The target is the HTH-type transcriptional repressor YtrA from Actinomycetes.

Target sequence: MDPEPGYRIDPGSATPPYEQLRAEIVRRAVDGELSVGARLPTVRALAEQAGVAVNTVARAYRELEGDGVIETRGRAGSFVAAQDDVPASLRAAAVAYAGLAGRLGVPAAEARRVVDEALAAGQPTGRPSGRPTGRPTGRPTG

Starting nanobody (VHH), numbered sequentially along the chain: DVQLQASGGGSVQAGGSLRLSCVASQNINNFRFVGWYRQVPGSQRERVALILKRTIIYAGSVEGRFTISRDNAKNSIYLQMNNLKPEDSAVYYCRASSRSSYWGQGTQVTVSS

The predicted pose of the binder on its target:
């Protein structure tokens, strides 16, 4: 039986309530108490639980999203973003791509090659092979 | 690969001050958060202070005495430690985290009575 991880607001603190909520969510995400991809409560549910105004929670969520701590997926809600892991949005894009490949009847190996080509075209991480070593060669080699 | 070089530790009498520095090999704006941890032998590494854009978090034991800051132009993170106490003695580690977490090698802080 796990204790429920409620949020507490100290009304006597000099720190505004939205900052208290933001800091606590950051702490839980950083310390691993909130898993990557975990759904946060709705703004209204958290406001009720913590005894604060809906706008207080809405502000905290907007700022957390701006800081990259959470990501909001419209009606699906708000989710803890990856701090040390593969971003959830990248994972979602990969799932969508796999679905498209399946609908088109593209074999997995072919789908992987297409992704590899797209990554090579868009990625500046490799050094361009533009250093001549005497004379140009006409032969492309891997 | 990211390298973090921590410095600024040393010995000081109780009530004194020290300023720790940590220089990153890459732009610290590339990280989701940066901060400082400390460890006493035989204990778990404990969070001291973190910065994430506009959010700063301190351990309760150091709040009001320690100030974390960053200088993006110098790729540096600082920890100003005032009113030091013997229980602040520890090896202090800087941390920078994004998709992976990177740690400095640590710098020793010793506070004598």
């Amino acid at each position: 039986m796990d204790p429920e991880p409620g949020y507490r607001i100290d009304p006597g603190s000099a720190t505004p309530p939205y900052e208290q909520l933001r800091a606590e969510i950051v702490r839980r995400a950083v310390d691993g108490e909130l898993s990557v991809g975990a759904r946060l409560p709705t703004v209204r549910a958290l406001a009720e639980q913590a005894g604060v105004a809906v706008n207080t929670v809405a502000r905290a969520y907007r700022e957390l999203e701006g800081d990259g701590v959470i990501e909001t997926r419209g009606r699906a809600g708000s989710f803890v973003a990856a701090q040390d892991d593969v971003p959830a949005s990248l994972r979602a894009a990969a799932v969508a791509y796999a679905g498209l490949a399946g609908r088109l009847g593209v074999p997995a190996a072919e789908a992987r090659r297409v992704v590899d080509e797209a990554l090579a075209a868009g990625q500046p991480t490799g050094r361009p092979s533009g250093r001549p070593t005497g004379r140009p060669t006409g032969r492309p080699t891997g | 690969d990211v390298q973090l070089q921590a410095s600024g530790g040393g010995s000081v009498q109780a009530g004194g001050s020290l300023r720790l520095s940590c220089v990153a090999s890459q732009n610290i704006n590339n990280f989701r958060f940066v901060g400082w941890y400390r460890q006493v032998p035989g204990s778990q590494r404990e969070r001291v202070a973190l910065i994430l854009k506009r959010t700063i978090i301190y351990a309760g034991s150091v709040e009001g005495r320690f100030t974390i800051s960053r200088d993006n132009a110098k790729n540096s993170i600082y920890l100003q430690m005032n009113n030091l106490k013997p229980e602040d003695s520890a090896v202090y580690y800087c941390r920078a985290s994004s998709r992976s977490s990177y740690w400095g090698q640590g710098t020793q802080v010793t506070v004598s009575s």

All structures and binding effects reported here come from prediction, not measurement.

T55Y, when placed in the starting binder, unfavorably shifts predicted binding. Thr55, in CDR2, hydrogen-bonds to target Arg22 and rests against Ala23 and Val26 on the same helix. The variant cannot be placed reliably on the target, perhaps because a ring is hard to accommodate here in this pose. The starting design remains the parent sequence, the best so far and the base for new mutations.

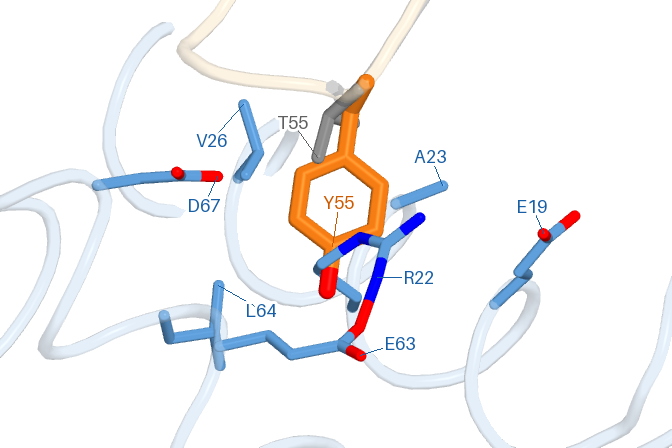
T55Y laid onto the earlier pose near target Arg22, Ala23 and Val26, with the old side chain gray, the new one orange and target residues blue. Throughout, dashed lines are the polar contacts of just the one model drawn; the description keeps to bonds found in a majority of the models.

R99F, applied to this binder, yields a looser predicted binder. Arg99, in CDR3, only grazes target Asp84 and Asp85, but its charge complements theirs. Phenylalanine offers no such attraction, which may be why no dependable pose emerges.

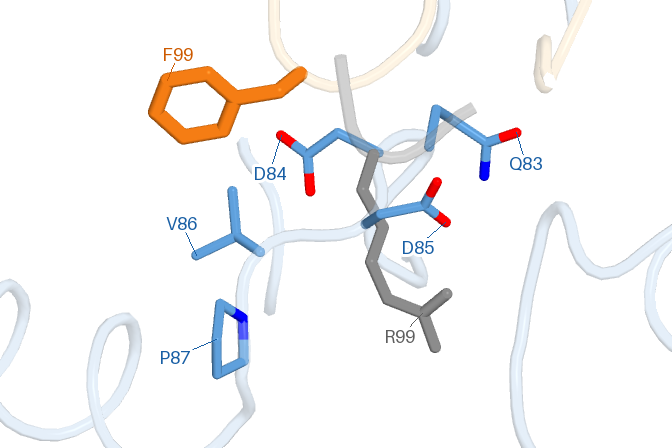
R99F beside target Asp84 and Asp85.

In terms of predicted binding, R99D is a step backward from the parent sequence. It brings a negative charge toward the same target aspartates, and the pose is again uncertain. Both substitutions suggest that the positive charge is useful, so Arg99 stays.

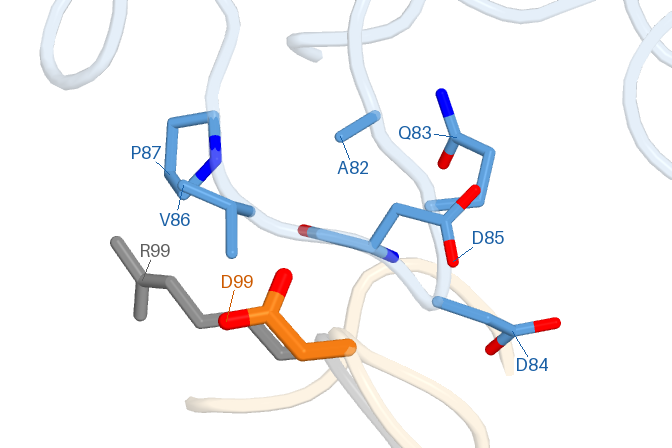
R99D laid onto the earlier pose near target Asp84 and Asp85.

L50V/S97H leaves predicted binding about where it was. In CDR2, Val50 keeps the hydrophobic contact that leucine makes with target Val30. In CDR3, His97 lies against target Gln83, which serine scarcely reaches, while binder Leu52 loses target Val69. These changes may offset each other, and neither mutation is kept.

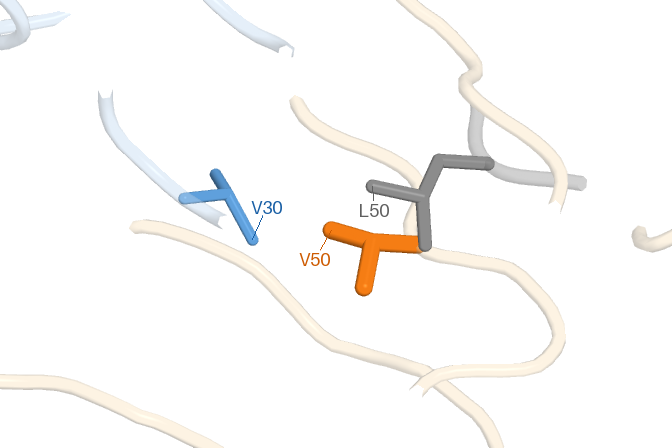
L50V next to target Val30.

R32N/T55V yields a binder expected to hold the target more loosely. In the parent sequence, Arg32 of CDR1 leans on target Gln83. Asparagine shortens that side chain, and valine removes the hydroxyl with which binder Thr55 bonds to target Arg22. With no reliable pose, the loss cannot be assigned to either mutation, and both are dropped.

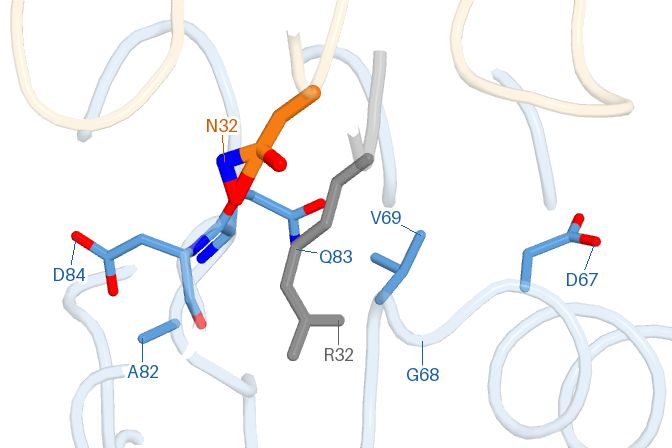
R32N near target Gly68, Val69 and Gln83.

T55K is likewise a predicted step backward. It replaces the binder's small hydrogen-bonding partner for target Arg22 with a long side chain of like charge. Repulsion is plausible, although the pose is too uncertain to show it, and Thr55 is retained.

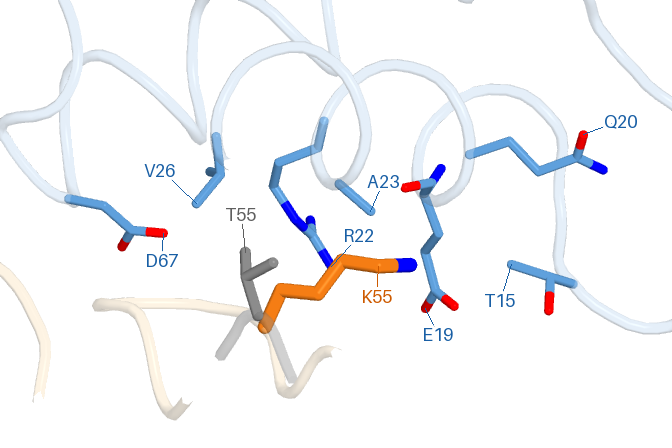
T55K laid onto the earlier pose near target Glu19, Arg22 and Val26.

K53G shifts predicted binding favorably, and by a large margin. Lys53, in CDR2, lies against target Asp67, whereas glycine makes only glancing contact. The pose shifts, binder Arg54 gains a hydrogen bond to Asp67 involving the backbone, and binder Arg99 forms a salt bridge with target Asp85. Although lysine complements aspartate in charge, removing its bulk and freeing the backbone appears to let the loop settle better. This variant becomes the parent sequence.

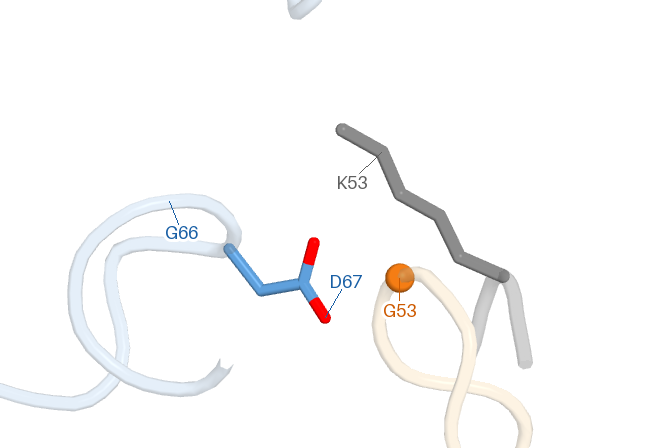
K53G beside target Gly66 and Asp67.

L50I/L52M yields a tighter predicted binder. Both CDR2 positions keep their hydrophobic partners on the target: Val30 for Ile50, and Val26 and Val69 for Met52. Binder Arg54 and Thr55 gain side contacts with target Asp67 and Arg22, respectively, while hydrogen bonds from binder Arg32 to target Gly68 and from binder Arg99 to target Asp85 are lost. A better nonpolar fit may outweigh those losses, but this variant does not separate the two mutations. Both are carried forward.

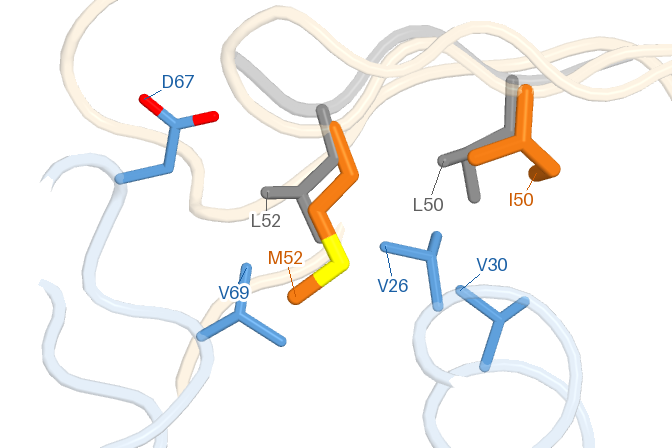
L50I/L52M against target Val26, Val30 and Val69.

In terms of predicted binding, T55Y in this new background is a large step backward. Tyr55 keeps the hydrogen bond to target Arg22, adds one to Asp67 and reaches Leu64, but leaves Ala23. Its neighbor, binder Arg54, loses its backbone hydrogen bond with Asp67 and its packing against target Arg22 and Glu63, and now faces the like charge of Arg22. The ring seems to gain its contacts at that neighbor's expense, and the parent sequence is unchanged.

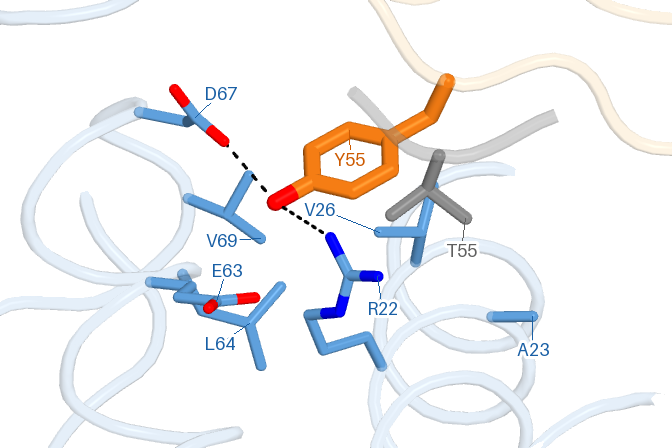
T55Y among target Arg22, Val26, Leu64 and Asp67.

R32N/T55Y unfavorably shifts predicted binding, though less severely than T55Y alone. Asn32 preserves arginine's contact with target Gln83 and its hydrogen bond to the Ala81 backbone, and adds Val36. In a shifted pose, Tyr55 bonds to target Glu19 instead of Arg22. Binder Arg54 pairs backbone to backbone with target Asp67, and binder Arg95 bonds to the backbone of target Val30. Binder Met52 gains target Ala29 but leaves Val26, and binder Arg54 leaves target Arg22. Poorer coverage of this helix may explain the net loss. The pair is not adopted.

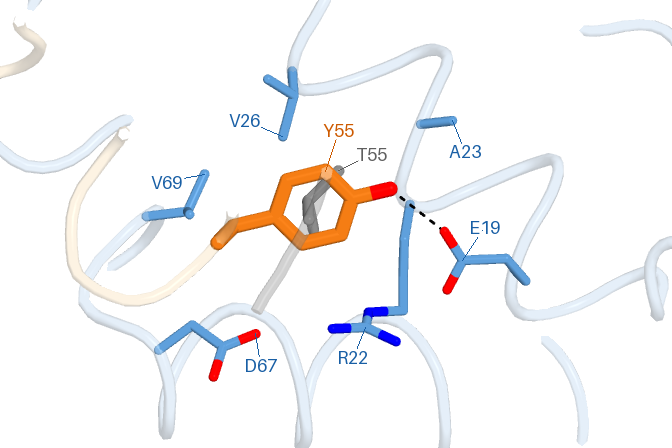
T55Y near target Glu19, Arg22, Val26 and Asp67.

N30S yields a binder predicted to be equivalent to the parent sequence. Asn30, in CDR1, only skims target Asp84 and Pro87, and serine just brushes Gln83. The position appears peripheral, and asparagine stays.

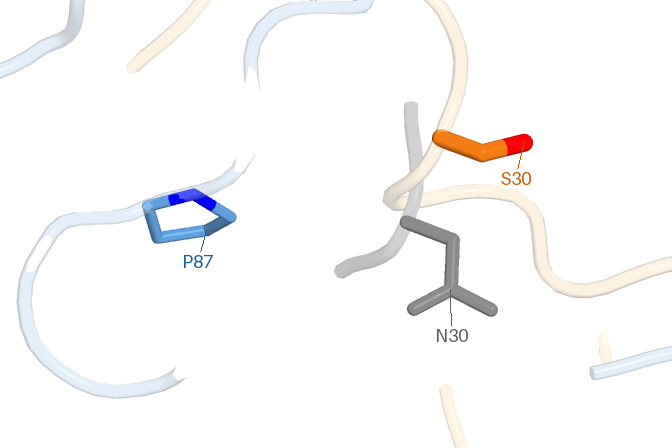
N30S near target Pro87.

In terms of predicted binding, R32N/T55Y/I57M is an improvement over the parent sequence. Asn32 and Tyr55 make much the same contacts as in the double mutant, with the ring now also resting against target Glu19. The hydrogen bonds from binder Arg54 and Arg95 reappear, and binder Arg47 moves away from the like charge of target Arg27. In CDR2, Ile57 of the parent sequence touches target Ala23 and Arg27, whereas Met57 also covers Val26, which binder Met52 vacates.

Only I57M distinguishes this variant from R32N/T55Y, so it accounts for the reversal in this background. Its longer, flexible side chain plausibly fills space opened along the target helix. All three mutations enter the parent sequence.

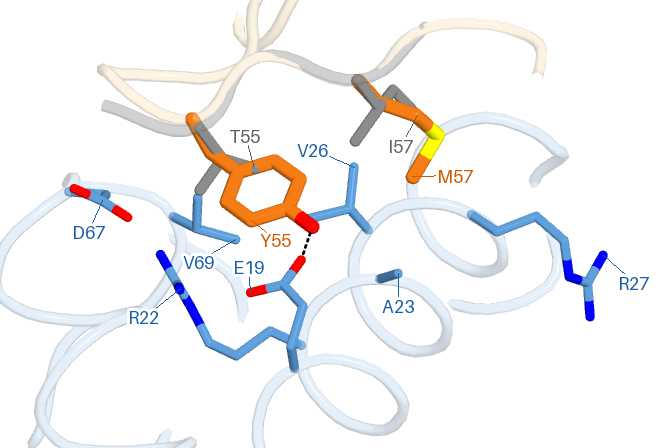
T55Y and I57M near target Glu19, Arg22, Ala23, Val26 and Arg27, with the old binder laid onto the new pose.

I50V leaves predicted binding essentially where it was. Valine is one carbon smaller but still reaches target Val30, suggesting that this contact tolerates modest changes in aliphatic size. Ile50 is retained.

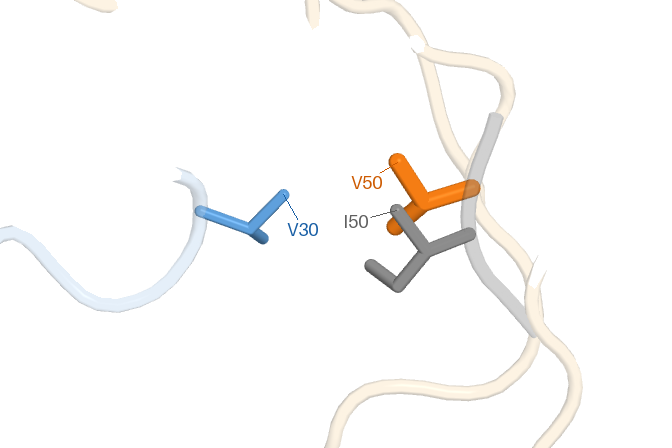
I50V next to target Val30.

N32Y/G53R yields a looser predicted binder. Tyr32 keeps target Val36 and Gln83 but exchanges the hydrogen bond to Ala81 for backbone-mediated bonding with Gln83. Arg53 presses against target Gly68, which glycine hardly meets, and binder Arg95 loses its bond to the backbone of target Val30. A long side chain at position 53 may again hinder the loop, as lysine appears to, but the tyrosine could also be responsible. Neither is kept.

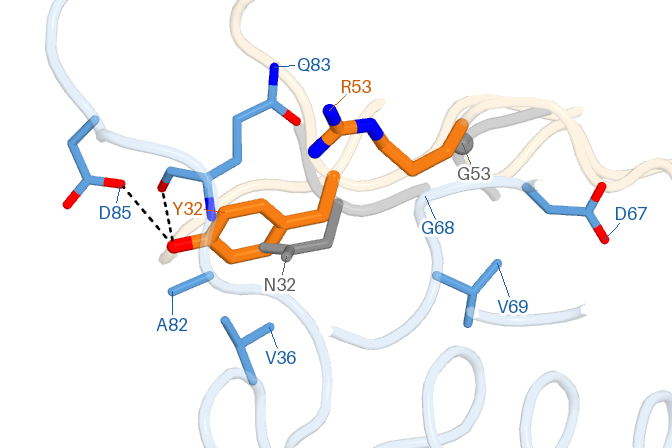
N32Y/G53R near target Val36, Asp67, Gly68 and Gln83.

M52L is a predicted step backward from the parent sequence. Met52 spans target Ala29 on the helix and Val69 in a loop, while the restored leucine contacts only Val69. The longer, unbranched side chain seems better able to bridge the two, and it stays.

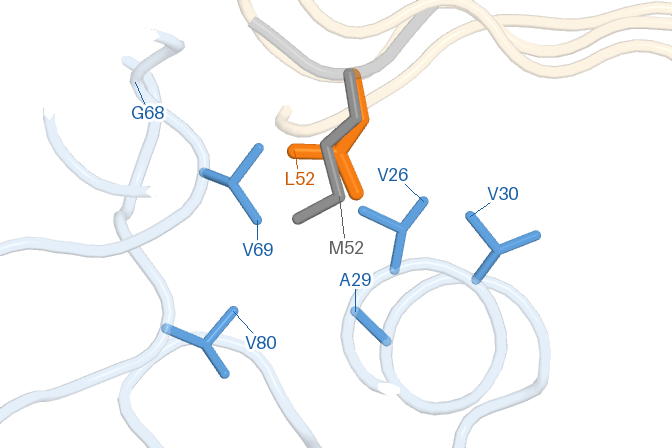
M52L between target Ala29 and Val69.

R95Y shifts predicted binding unfavorably by a large margin. Arg95, in CDR3, hydrogen-bonds to the backbone of target Val30, whereas tyrosine makes no lasting contact with the target. Arginine's reach and hydrogen-bond donors probably suit a backbone carbonyl near the end of this helix, and it is retained.

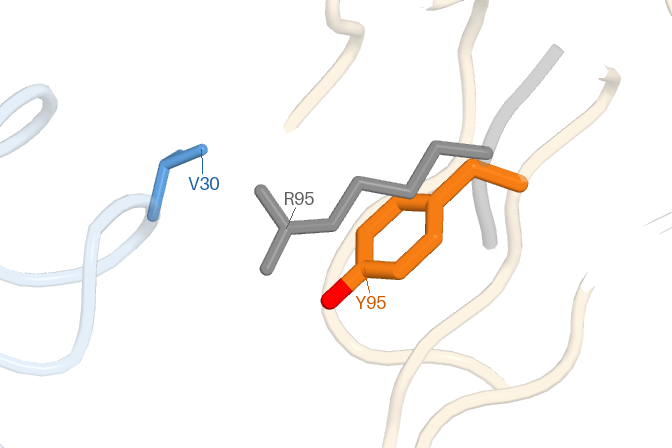
R95Y near target Val30.

The best design overall carries R32N/L50I/L52M/K53G/T55Y/I57M. It is predicted to bind far better than the starting nanobody, with a confidently modelled interface.

Final sequence: DVQLQASGGGSVQAGGSLRLSCVASQNINNFNFVGWYRQVPGSQRERVAIIMGRYIMYAGSVEGRFTISRDNAKNSIYLQMNNLKPEDSAVYYCRASSRSSYWGQGTQVTVSS

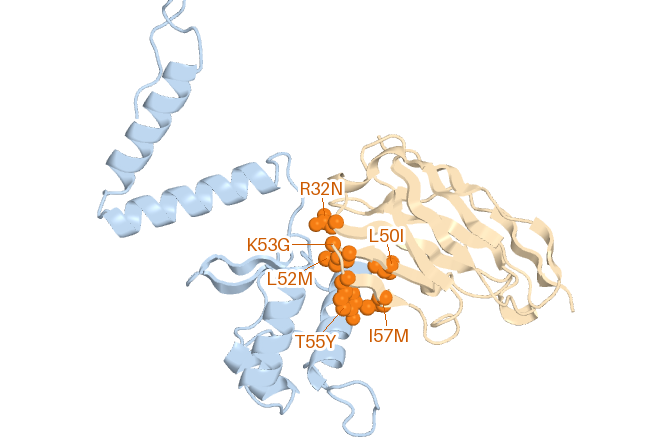
The whole final complex, with the target pale blue, the binder pale orange and side chains that differ from the start as orange spheres.

The predictions favor a binder that covers the target helix from Glu19 to Val30 with mostly nonpolar side chains. Binder Phe33 and an aliphatic residue at position 50, either isoleucine or valine, meet target Val30. Flexible methionines suit binder position 52, which bridges target Ala29 and Val69, and position 57, which lies along target Ala23, Val26 and Arg27. Glycine is favored at binder position 53, beside the backbone pairing of Arg54 with target Asp67. Binder Tyr55, bonded to target Glu19, is part of an improvement only when Asn32 and Met57 accompany it.

Polar contacts surround this patch: binder Asn32 bonds to the backbone of target Ala81, binder Arg95 to that of target Val30, and framework Arg47 forms a salt bridge with target Asp31. The predictions argue against tyrosine at binder position 95, leucine at 52 in the final setting, long basic side chains at 53, and lone tyrosine or lysine substitutions at 55. In the starting design, they also disfavor removing the positive charge at binder position 99, near target Asp84 and Asp85.